The binder covers a largely helical surface of a Clostridium branched-chain amino acid ABC transporter substrate-binding protein. Leucine, isoleucine and valine side chains form a hydrophobic patch there, accompanied by acidic, basic and other polar residues.

Target sequence: MAVSDKDKIDSIGTDSGFGNIILTIDDDLSWRNEYDHLNILQDKINSYLEFIDNGELYKNYPDAEGKRIEILINFKNGITPKCQAYLNRVRNKLIILGINVVYNIED

The starting binder is an antibody Fv: VH: EVQLVQSGAEVKKPGSSVKVSCKASGYGANKGIIHWVRQAPGQGLEWIGEIVLNFGTTKYNQKFKDRATLTVDKSTSTAYMELSSLRSEDTAVYYCARQRFSTFIHVFAVWGQGTLVTVSS VL: DIQMTQSPSSVSASVGDRVTITCKASQSIGTNLAWYQQKPGKSPKLLIYKAGNRASGVPSRFSDSGSGTDFTLTISSLQPEDFATYFCQQFYSDPLTFGGGTKVEIK

Predicted starting complex, target first:
Amino acid sequence: MAVSDKDKIDSIGTDSGFGNIILTIDDDLSWRNEYDHLNILQDKINSYLEFIDNGELYKNYPDAEGKRIEILINFKNGITPKCQAYLNRVRNKLIILGINVVYNIED
Amino acid sequence: EVQLVQSGAEVKKPGSSVKVSCKASGYGANKGIIHWVRQAPGQGLEWIGEIVLNFGTTKYNQKFKDRATLTVDKSTSTAYMELSSLRSEDTAVYYCARQRFSTFIHVFAVWGQGTLVTVSS
Amino acid sequence: DIQMTQSPSSVSASVGDRVTITCKASQSIGTNLAWYQQKPGKSPKLLIYKAGNRASGVPSRFSDSGSGTDFTLTISSLQPEDFATYFCQQFYSDPLTFGGGTKVEIK
């Protein structure tokens, strides 16, 4: 499960306050191999994008139609400056599609 | 899956304009980037430009910048391509295509059925 | 603009034959190339993109190779439904450009 399993959506929920659809990635990897970690994360994000693009999100969760979509990444082992820069570029690219990308760092 | 349905064939005189519609339908159809591509008879494909459905933001092939106008009606998820100052060499099938969702890859997985535009005296 | 040159312009082949189509870019495009199939009177259909990414439903007899400027599409065992025109497309830089096409026809 989690970020290494690119064929799976780790969790789906709603933001009760604003009605957003939240697609969560659980990133439990260490940063010992940053290059491999970033590639795994990129593959996971692209799988989430495919889930939205091919309509599977809406087939499985009809209430998502008409709602804003957010991809939330939960980092268990912090974030690196390179990852932060990468996610900023991803966010800028996806916001034009109505998809926001945010992250949390677990304590 | 998103489907794209285009308006019907048109016959136009040189110097006039044509406006082709492309209606996106299906779950999530109001999201995405729609590209316009044309194919002259017996020829290859030529990219005209793109429009972002959510925001109406456009990008054009410089060859068409002064004659092509891409717009969107967000309420109906319908993209439009208008080409002005038509010439006989603009005779082609005009396609709309939806860019596959990806961070950095510009490929077209979903295509409209095409609209033949014939420009003749 | 990046010019895409396909060869051959046509090929006559029999069912079961191995068919190879080439595409050359006027400058390096890395792996930023896609292949499309188009049957008469129909819209193009995406086959393979960005070195080995096969679109959904595309049979494994279709494969690609190359990077930089020289690219190939291979059909390992031609089937009756594969008689069509094939186009390459670069997505390295704007404007997006296509090859002139290769028609695969029955011998």
């Amino acid at each position: 499960m989690a970020v290494s399993d690119k064929d799976k959506i780790d969790s789906i929920g709603t933001d009760s306050g604003f009605g957003n659809i939240i697609l969560t990635i659980d990133d439990d990897l260490s940063w010992r191999n940053e290059y491999d970690h970033l590639n795994i994360l990129q593959d996971k994000i692209n799988s989430y994008l495919e889930f939205i693009d091919n309509g599977e999100l809406y087939k499985n969760y009809p209430d998502a139609e008409g709602k804003r979509i957010e991809i939330l990444i939960n980092f268990k082992n912090g974030i690196t400056p390179k990852c932060q820069a990468y996610l900023n570029r991803v966010r800028n690219k996806l916001i034009i599609l109505g998809i926001n990308v945010v992250y949390n760092i677990e304590d | 899956e998103v489907q794209l349905v285009q308006s019907g064939a048109e016959v136009k005189k040189p110097g006039s304009s044509v406006k082709v519609s492309c209606k996106a339908s299906g779950y999530g159809a109001n999201k995405g980037i729609i590209h316009w591509v044309r194919q002259a008879p017996g020829q290859g494909l030529e990219w005209i430009g793109e429009i972002v459905l959510n925001f109406g933001t456009t990008k054009y092939n410089q060859k068409f910048k002064d004659r092509a106008t891409l717009t969107v009606d967000k309420s109906t998820s319908t993209a439009y391509m208008e080409l002005s100052s038509l010439r006989s060499e603009d005779t082609a099938v005009y396609y709309c295509a939806r860019q596959r969702f990806s961070t950095f890859i510009h490929v077209f997985a979903v295509w409209g059925q095409g609209t033949l535009v014939t420009v003749s005296s | 603009d990046i010019q895409m040159t396909q060869s051959p312009s046509s090929v006559s082949a029999s069912v079961g034959d191995r068919v190879t189509i080439t595409c050359k870019a006027s400058q390096s495009i890395g792996t930023n190339l896609a292949w499309y199939q188009q049957k008469p009177g129909k819209s193009p259909k995406l086959l393979i993109y960005k070195a080995g990414n096969r679109a959904s439903g595309v049979p494994s007899r279709f494969s690609d190779s190359g990077s930089g400027t020289d690219f190939t599409l291979t059909i390992s065992s031609l089937q009756p439904e594969d008689f069509a025109t094939y186009f390459c497309q670069q997505f390295y830089s704007d404007p997006l450009t296509f090859g002139g096409g290769t028609k695969v026809e029955i011998k």

All structures and binding outcomes here are computed predictions, and none comes from an assay. Numbering runs sequentially along each chain and follows no antibody scheme.

The starting contacts come from VH. In CDR-H1, Y27 rests on target Y58, the G28 backbone hydrogen bonds to target E65, and K31 and I33 meet target I69 and L97, respectively. In CDR-H2, V52, N54 and F55 gather around target I96. In CDR-H3, R98 and R100 form salt bridges with target D53 and E50, F101 lies on the hydrophobic patch, and T103 touches target V90. Each mutant is built on and compared with the template, meaning the best design so far.

## Mutant 1

For VH V52T + F101L, predicted binding is about level with the template, which stays in place. Threonine has nearly the shape of valine and keeps the contact with target I96. VH L101 retains packing on target I52 and D53 and the backbone hydrogen bond to D53, but no longer reaches L49, L97 or I99. VH N54 meanwhile picks up target L97. A smaller hydrophobic residue thus seems tolerable at VH 101, at least in this pairing.

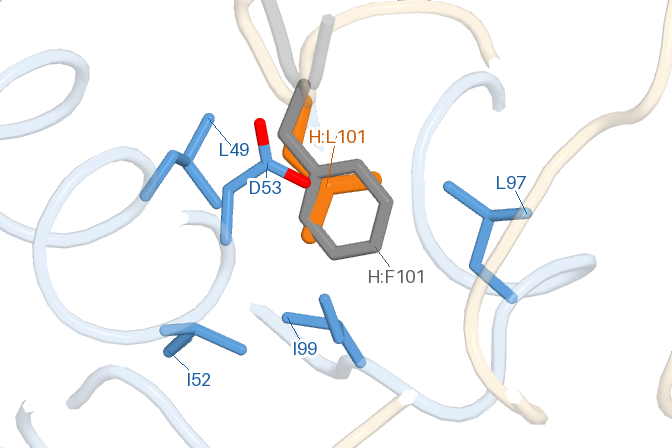
VH F101L, with the old side chain in gray, the new one in orange, and target L49, I52, D53, L97 and I99 in blue. These views use one predicted model apiece and draw its polar contacts as dashes; the text goes by what most predictions agree on, which may be fewer bonds.

## Mutant 2

If VH G28Y + R98N + F101N is applied, binding is predicted to fall sharply. The mutant has no reliable docked position, so only the old contacts offer clues. Asparagine cannot reproduce the salt bridge from VH R98 to target D53, and it is a poor match for the nonpolar surface under VH F101. Tyrosine also adds bulk where VH G28 approaches target E65. Any of these could contribute.

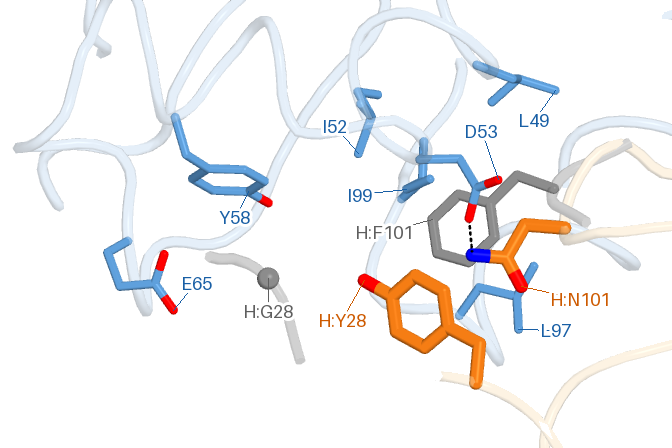
VH F101N and G28Y with target L49, I52, D53, Y58, E65, L97 and I99.

## Mutant 3

Consider VH K31W + F101G. Predicted affinity is lowered relative to the template. VH W31 trades the lysine's contact with target I69 for packing on I52, Y58, L97 and I99, partly the surface that VH F101 covers in the template. VH G101 keeps only the backbone hydrogen bond to target D53.

Elsewhere, VH Y27 gains target G55 and VH F55 gains target R68 and L97, while VH V52 and T103 lose target I96 and V90. The tryptophan apparently does not make up for an emptied VH 101, though it may carry its own cost.

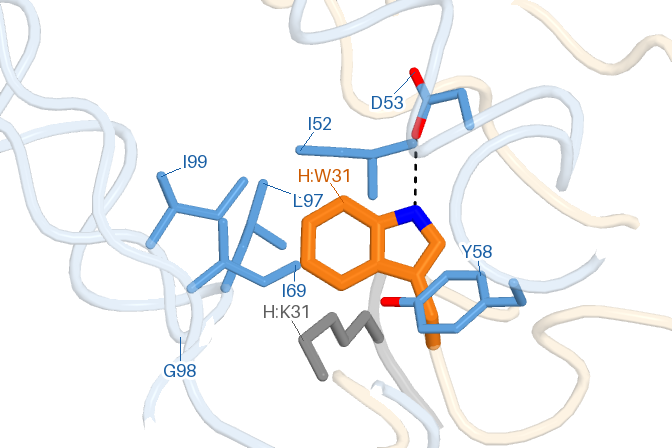
VH K31W among target I52, Y58, I69, L97 and I99.

## Mutant 4

For VH K31W + R98H, the result is a large loss in predicted binding. No dependable complex emerges to show what replaces the contacts with target I69 and D53. Since W31 can be accommodated in mutant 3, suspicion leans toward R98H: histidine is shorter than arginine and mostly neutral, making it a weak salt bridge partner for target D53.

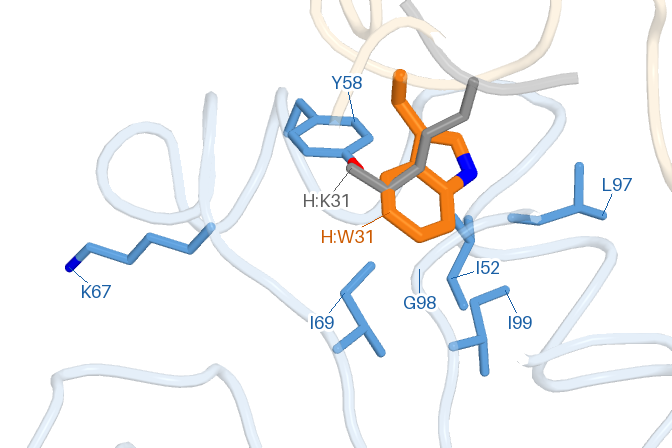
VH K31W with target I52, Y58, K67, I69, L97 and I99.

## Mutant 5

If VH G32N is applied alone, modelled binding drops steeply, and the Fv cannot be placed with confidence. This CDR-H1 glycine only grazes target L97, so lost contacts do not explain the result. There may be no room for a side chain, or the loop may need a backbone conformation that favors glycine.

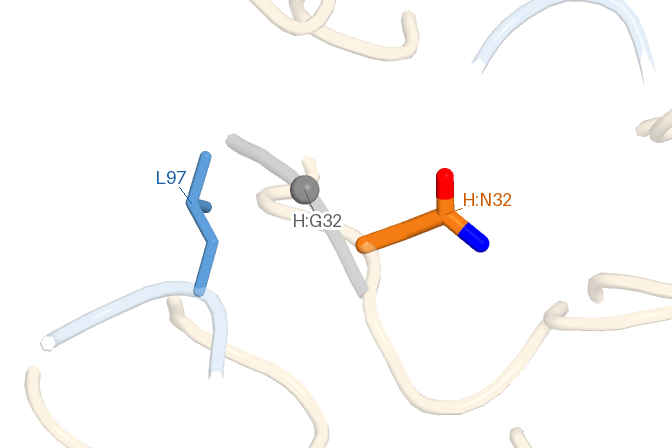
VH G32N beside target L97.

## Mutant 6

Take VH I33D + N54V. Computed affinity is far below the template's, and the binding mode is uncertain. Aspartate puts a charge where VH I33 packs against target L97, and burying a carboxylate against leucine is usually costly. Valine cannot supply the side-chain hydrogen bond from VH N54 to the backbone of target I96. This pair does not separate the two effects.

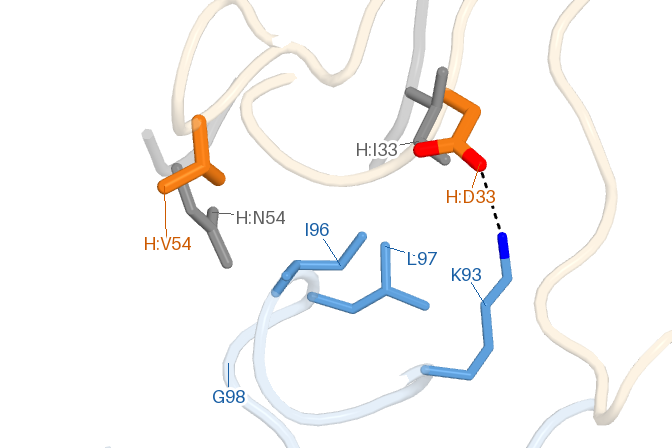
VH I33D and N54V with target K93, I96, L97 and G98.

## Mutant 7

The VH Y27N + R98Y mutant shows a heavy loss in predicted binding, with no trustworthy arrangement of the chains. Asparagine removes the aromatic ring that lies on target Y58, and tyrosine removes the positive charge facing target D53. The latter recalls mutants 2 and 4, though VH R98 again changes in company.

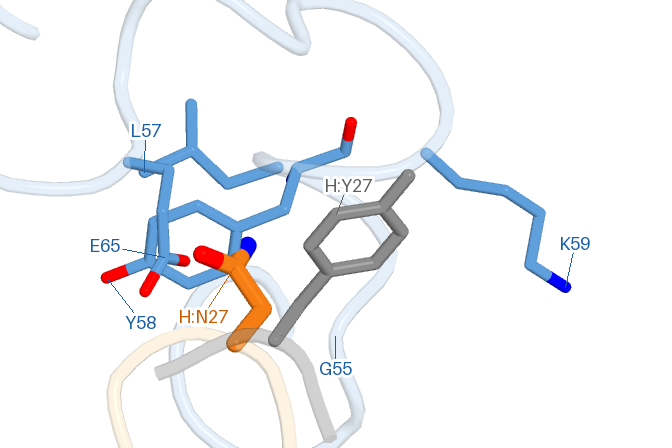
VH Y27N, laid onto the earlier design's pose, with target G55, L57, Y58, K59 and E65.

## Mutant 8

With VH G32N + S102G applied, binding is expected to go far down. The template residues barely engage the target: VH G32 skims L97, and VH S102 skims N46 and L49. The mutant's own contacts are unresolved. G32N alone produces a large drop, so little can be learned about S102G.

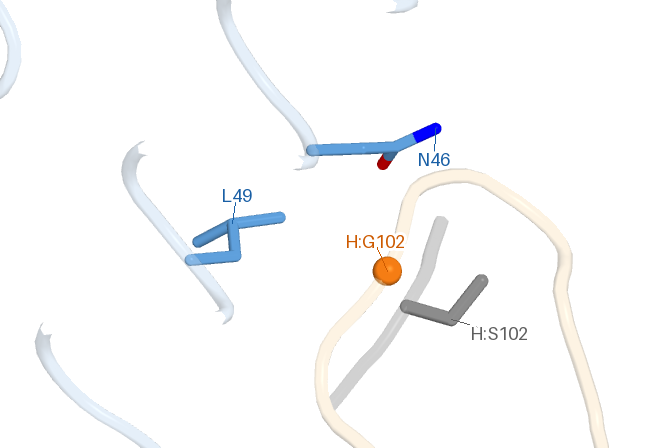
VH S102G near target N46 and L49.

## Mutant 9

Consider VH Y27I + G32M. Predicted affinity is greatly lowered, and no clear pose is found. Isoleucine stays hydrophobic but offers target Y58 no flat ring. At VH 32, beside target L97, nonpolar methionine accompanies the same kind of loss as polar asparagine. That fits a need for glycine, although Y27I may share the blame.

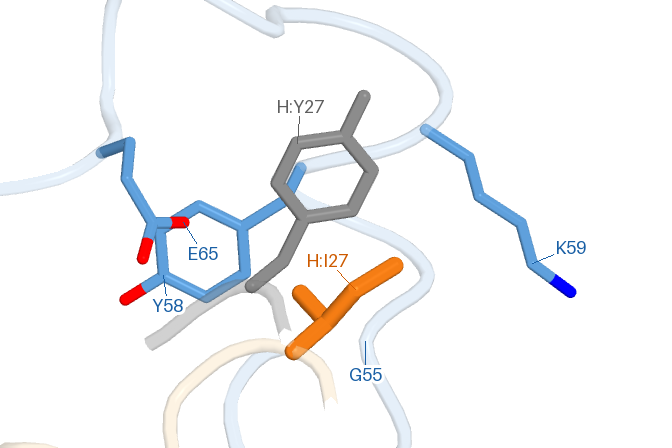
VH Y27I with target G55, Y58, K59 and E65.

## Mutant 10

For VH Y27T + I33F, computed binding falls far short of the template, and the interface cannot be read reliably. Threonine offers much less surface to target Y58. Phenylalanine suits target L97 chemically, but may be too bulky for the space VH I33 occupies. Either change could be responsible.

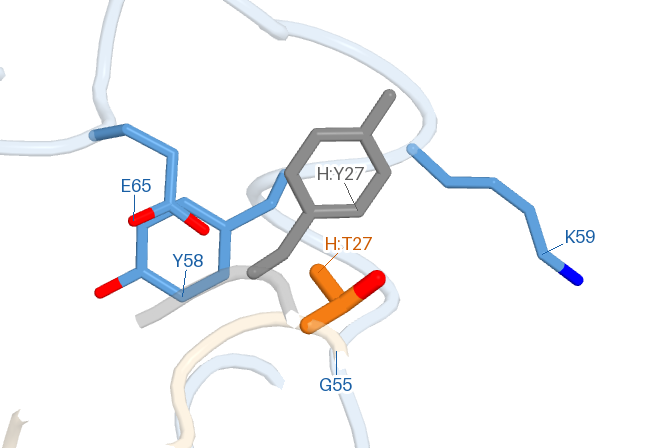
VH Y27T alongside target G55, Y58, K59 and E65.

## Mutant 11

If VH N54L + S102Y is applied, predicted binding goes up, and this mutant becomes the template. VH L54 gives up the hydrogen bond to the target I96 backbone and packs on L97 instead. Where serine scarcely reaches the target, VH Y102 lies against N46 and E50 and hydrogen bonds to E50. VH T103 also gains target L94.

Both substitutions plausibly bury more surface, and neither can be credited alone. The VH N54 hydrogen bond appears dispensable, which makes I33D the likelier problem in mutant 6.

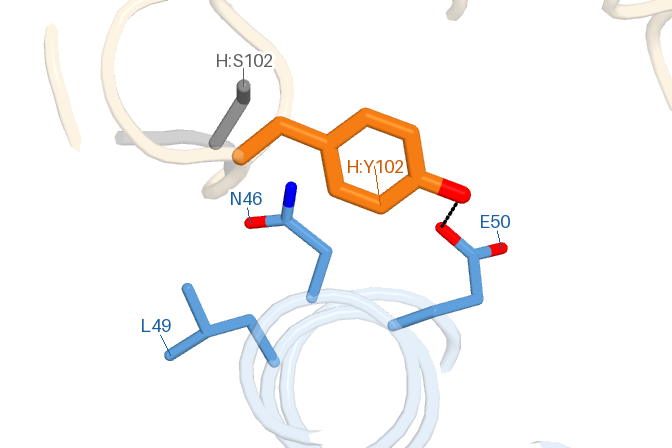
VH S102Y with target N46, L49 and E50.

## Mutant 12

Take VH G28N + R100H. Modelled affinity is essentially neither raised nor lowered, so the template stands. VH N28 exchanges the backbone hydrogen bond to target E65 for bonds to Y58 and the I52 backbone, plus packing on Y58. VH H100 replaces the salt bridge to target E50 with hydrogen bonds to E50 and D53 and packing on D53. The exchanges may roughly balance, suggesting that VH 100 need not form a salt bridge.

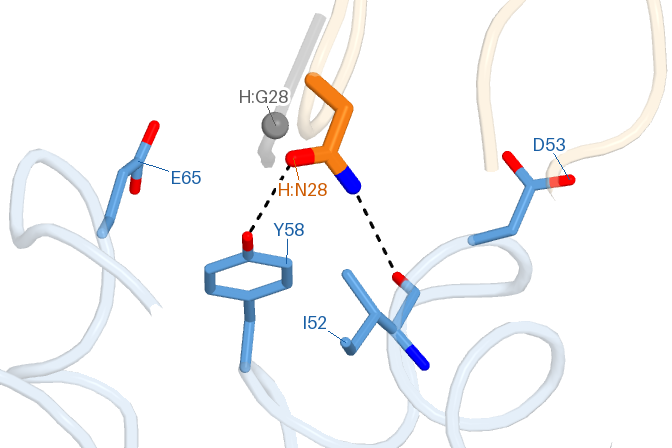
VH G28N with target I52, D53, Y58 and E65.

## Mutant 13

For VH Y27F + R98I + F101S, the prediction is a large loss of binding, without a credible bound structure. Phenylalanine preserves the ring that meets target Y58 and E65, making it the mildest change. More probably, the damage comes from losing the charge opposite target D53, from placing a small polar serine over target I52, L97 and I99, or from both.

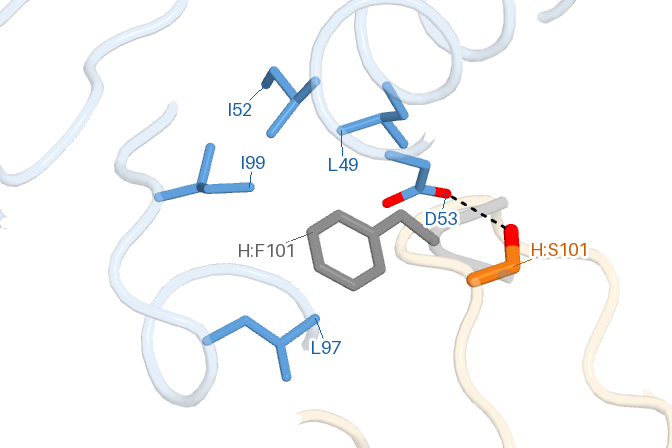
VH F101S with target L49, I52, D53, L97 and I99.

## Mutant 14

If VH G28S + F55Y is applied, binding is predicted to rise, and both substitutions enter the template. VH S28 hydrogen bonds to the backbone of target I52, in place of the glycine's bond to E65. VH Y55 packs on target I96 as phenylalanine does, while its hydroxyl makes the ring's edge more polar. These modest contact changes do not clearly explain the gain or identify its source.

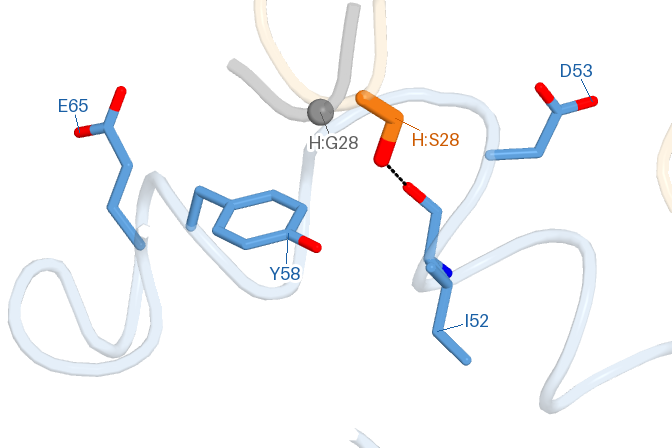
VH G28S near target I52, D53, Y58 and E65.

## Mutant 15

Consider VH Y55G + F104I. Expected affinity is much lower, and the Fv's placement becomes doubtful. Glycine removes the ring covering target I96. In the template, VH F104 in CDR-H3 spreads across target Y86, R89, V90 and K93, a span that isoleucine may not cover. Lost aromatic packing at either site could account for the drop.

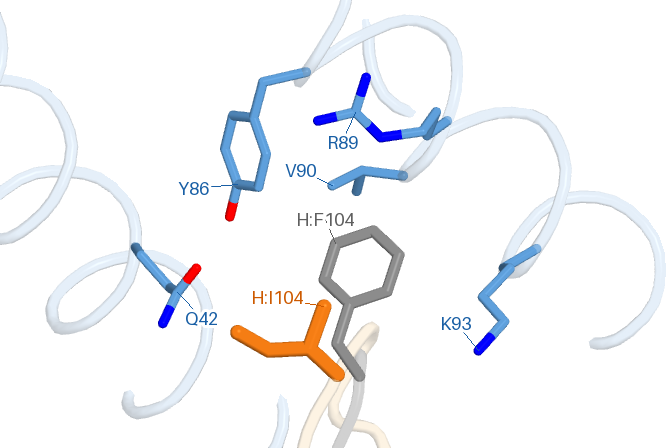
VH F104I with target Q42, Y86, R89, V90 and K93.

## Mutant 16

For VH T103L, the result is a gain in predicted binding, and the substitution is carried forward. Leucine loses the threonine's side-chain hydrogen bond to target N46 but keeps the backbone one. It still packs on target V90 and L94 and now reaches I45, while neighboring VH F104 loses target V90. This gain belongs to a single substitution, and it suggests that filling this nonpolar site is worth more than the hydroxyl's bond.

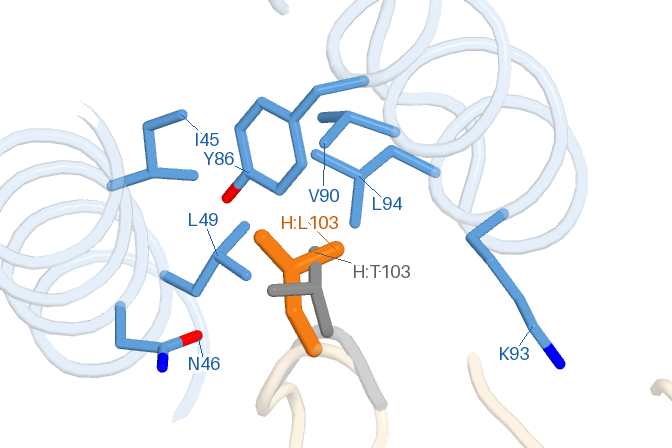
VH T103L among target I45, N46, L49, V90 and L94.

## Mutant 17

With VH S28G + Y102L + H106R applied, computed binding goes up, giving a new template. VH S28 by now only brushes target I52 and Y58, and glycine restores the backbone hydrogen bond to E65. VH Y102 at this stage packs only on target N46, which leucine also does. Neither histidine nor arginine at VH 106 holds a lasting target contact.

VH I33 and F101 gain packing on target L97 and I99, respectively, while VH Y27 loses target G55. The loops may sit better on the hydrophobic patch, but each substitution's share is unknown.

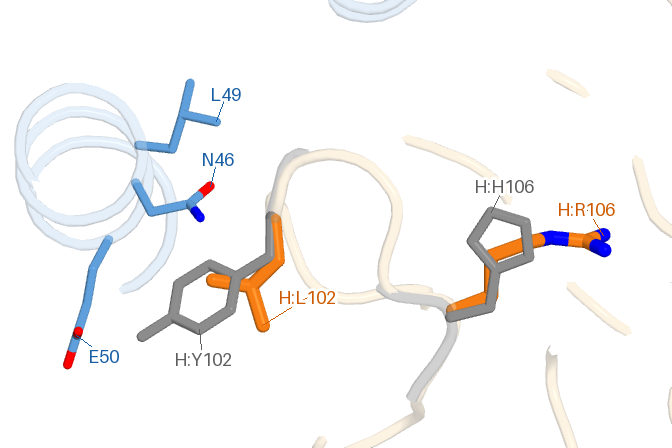
VH Y102L and H106R, shown with target N46, L49 and E50.

## Mutant 18

Take VH Y55D + R98H + L102Q. Predicted affinity is sharply lowered, leaving no well-defined complex, and the template is kept. Aspartate replaces a ring on target I96 with a charge, histidine probably forfeits the salt bridge to target D53, and glutamine alters the packing on target N46. The first two look chemically more disruptive, but none is isolated.

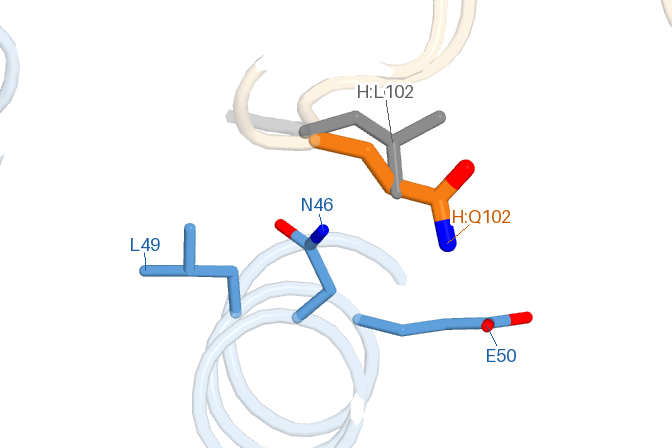
VH L102Q with target N46, L49 and E50.

## What the predictions favor

Mutant 17 is the best design overall and is predicted to bind far better than the start. It carries VH N54L + F55Y + S102L + T103L + H106R, with VL unchanged, and its interface is modelled with confidence.

Final sequence: VH: EVQLVQSGAEVKKPGSSVKVSCKASGYGANKGIIHWVRQAPGQGLEWIGEIVLLYGTTKYNQKFKDRATLTVDKSTSTAYMELSSLRSEDTAVYYCARQRFLLFIRVFAVWGQGTLVTVSS VL: DIQMTQSPSSVSASVGDRVTITCKASQSIGTNLAWYQQKPGKSPKLLIYKAGNRASGVPSRFSDSGSGTDFTLTISSLQPEDFATYFCQQFYSDPLTFGGGTKVEIK

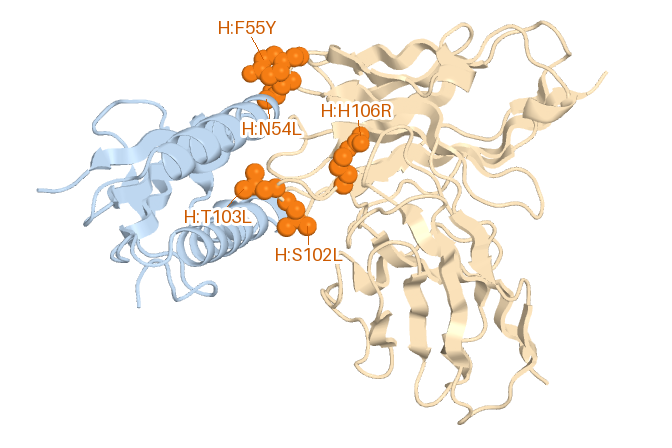
The whole final complex, with the target in pale blue, the binder in pale orange, and side chains that differ from the start as orange spheres.

The predictions favor a hydrophobic CDR-H3 held by backbone hydrogen bonds to target D53 and N46. VH F101 covers target L49, I52, L97 and I99, with leucine a possible alternative. VH L103 packs on target I45, L49, V90 and L94 and is the only improvement tested alone. Leucine or tyrosine suits VH 102 against target N46, and VH F104 lies along target Q42, R89 and K93. Arginine is favored at VH 98 opposite target D53: every mutant replacing it fares far worse, though always with other substitutions. VH 100, facing target E50, appears to accept histidine as well as arginine.

Around this core, the models favor nonpolar cover for target I96 and L97 from VH I33, V52, L54 and an aromatic residue at 55. They also favor tyrosine at VH 27 against target Y58 and a small residue at VH 28. The clearest thing to avoid is replacing VH G32. Combined mutants also argue against aspartate at VH 33 or 55, glycine or small polar residues at VH 101, and removing the rings at VH 27, 55 or 104.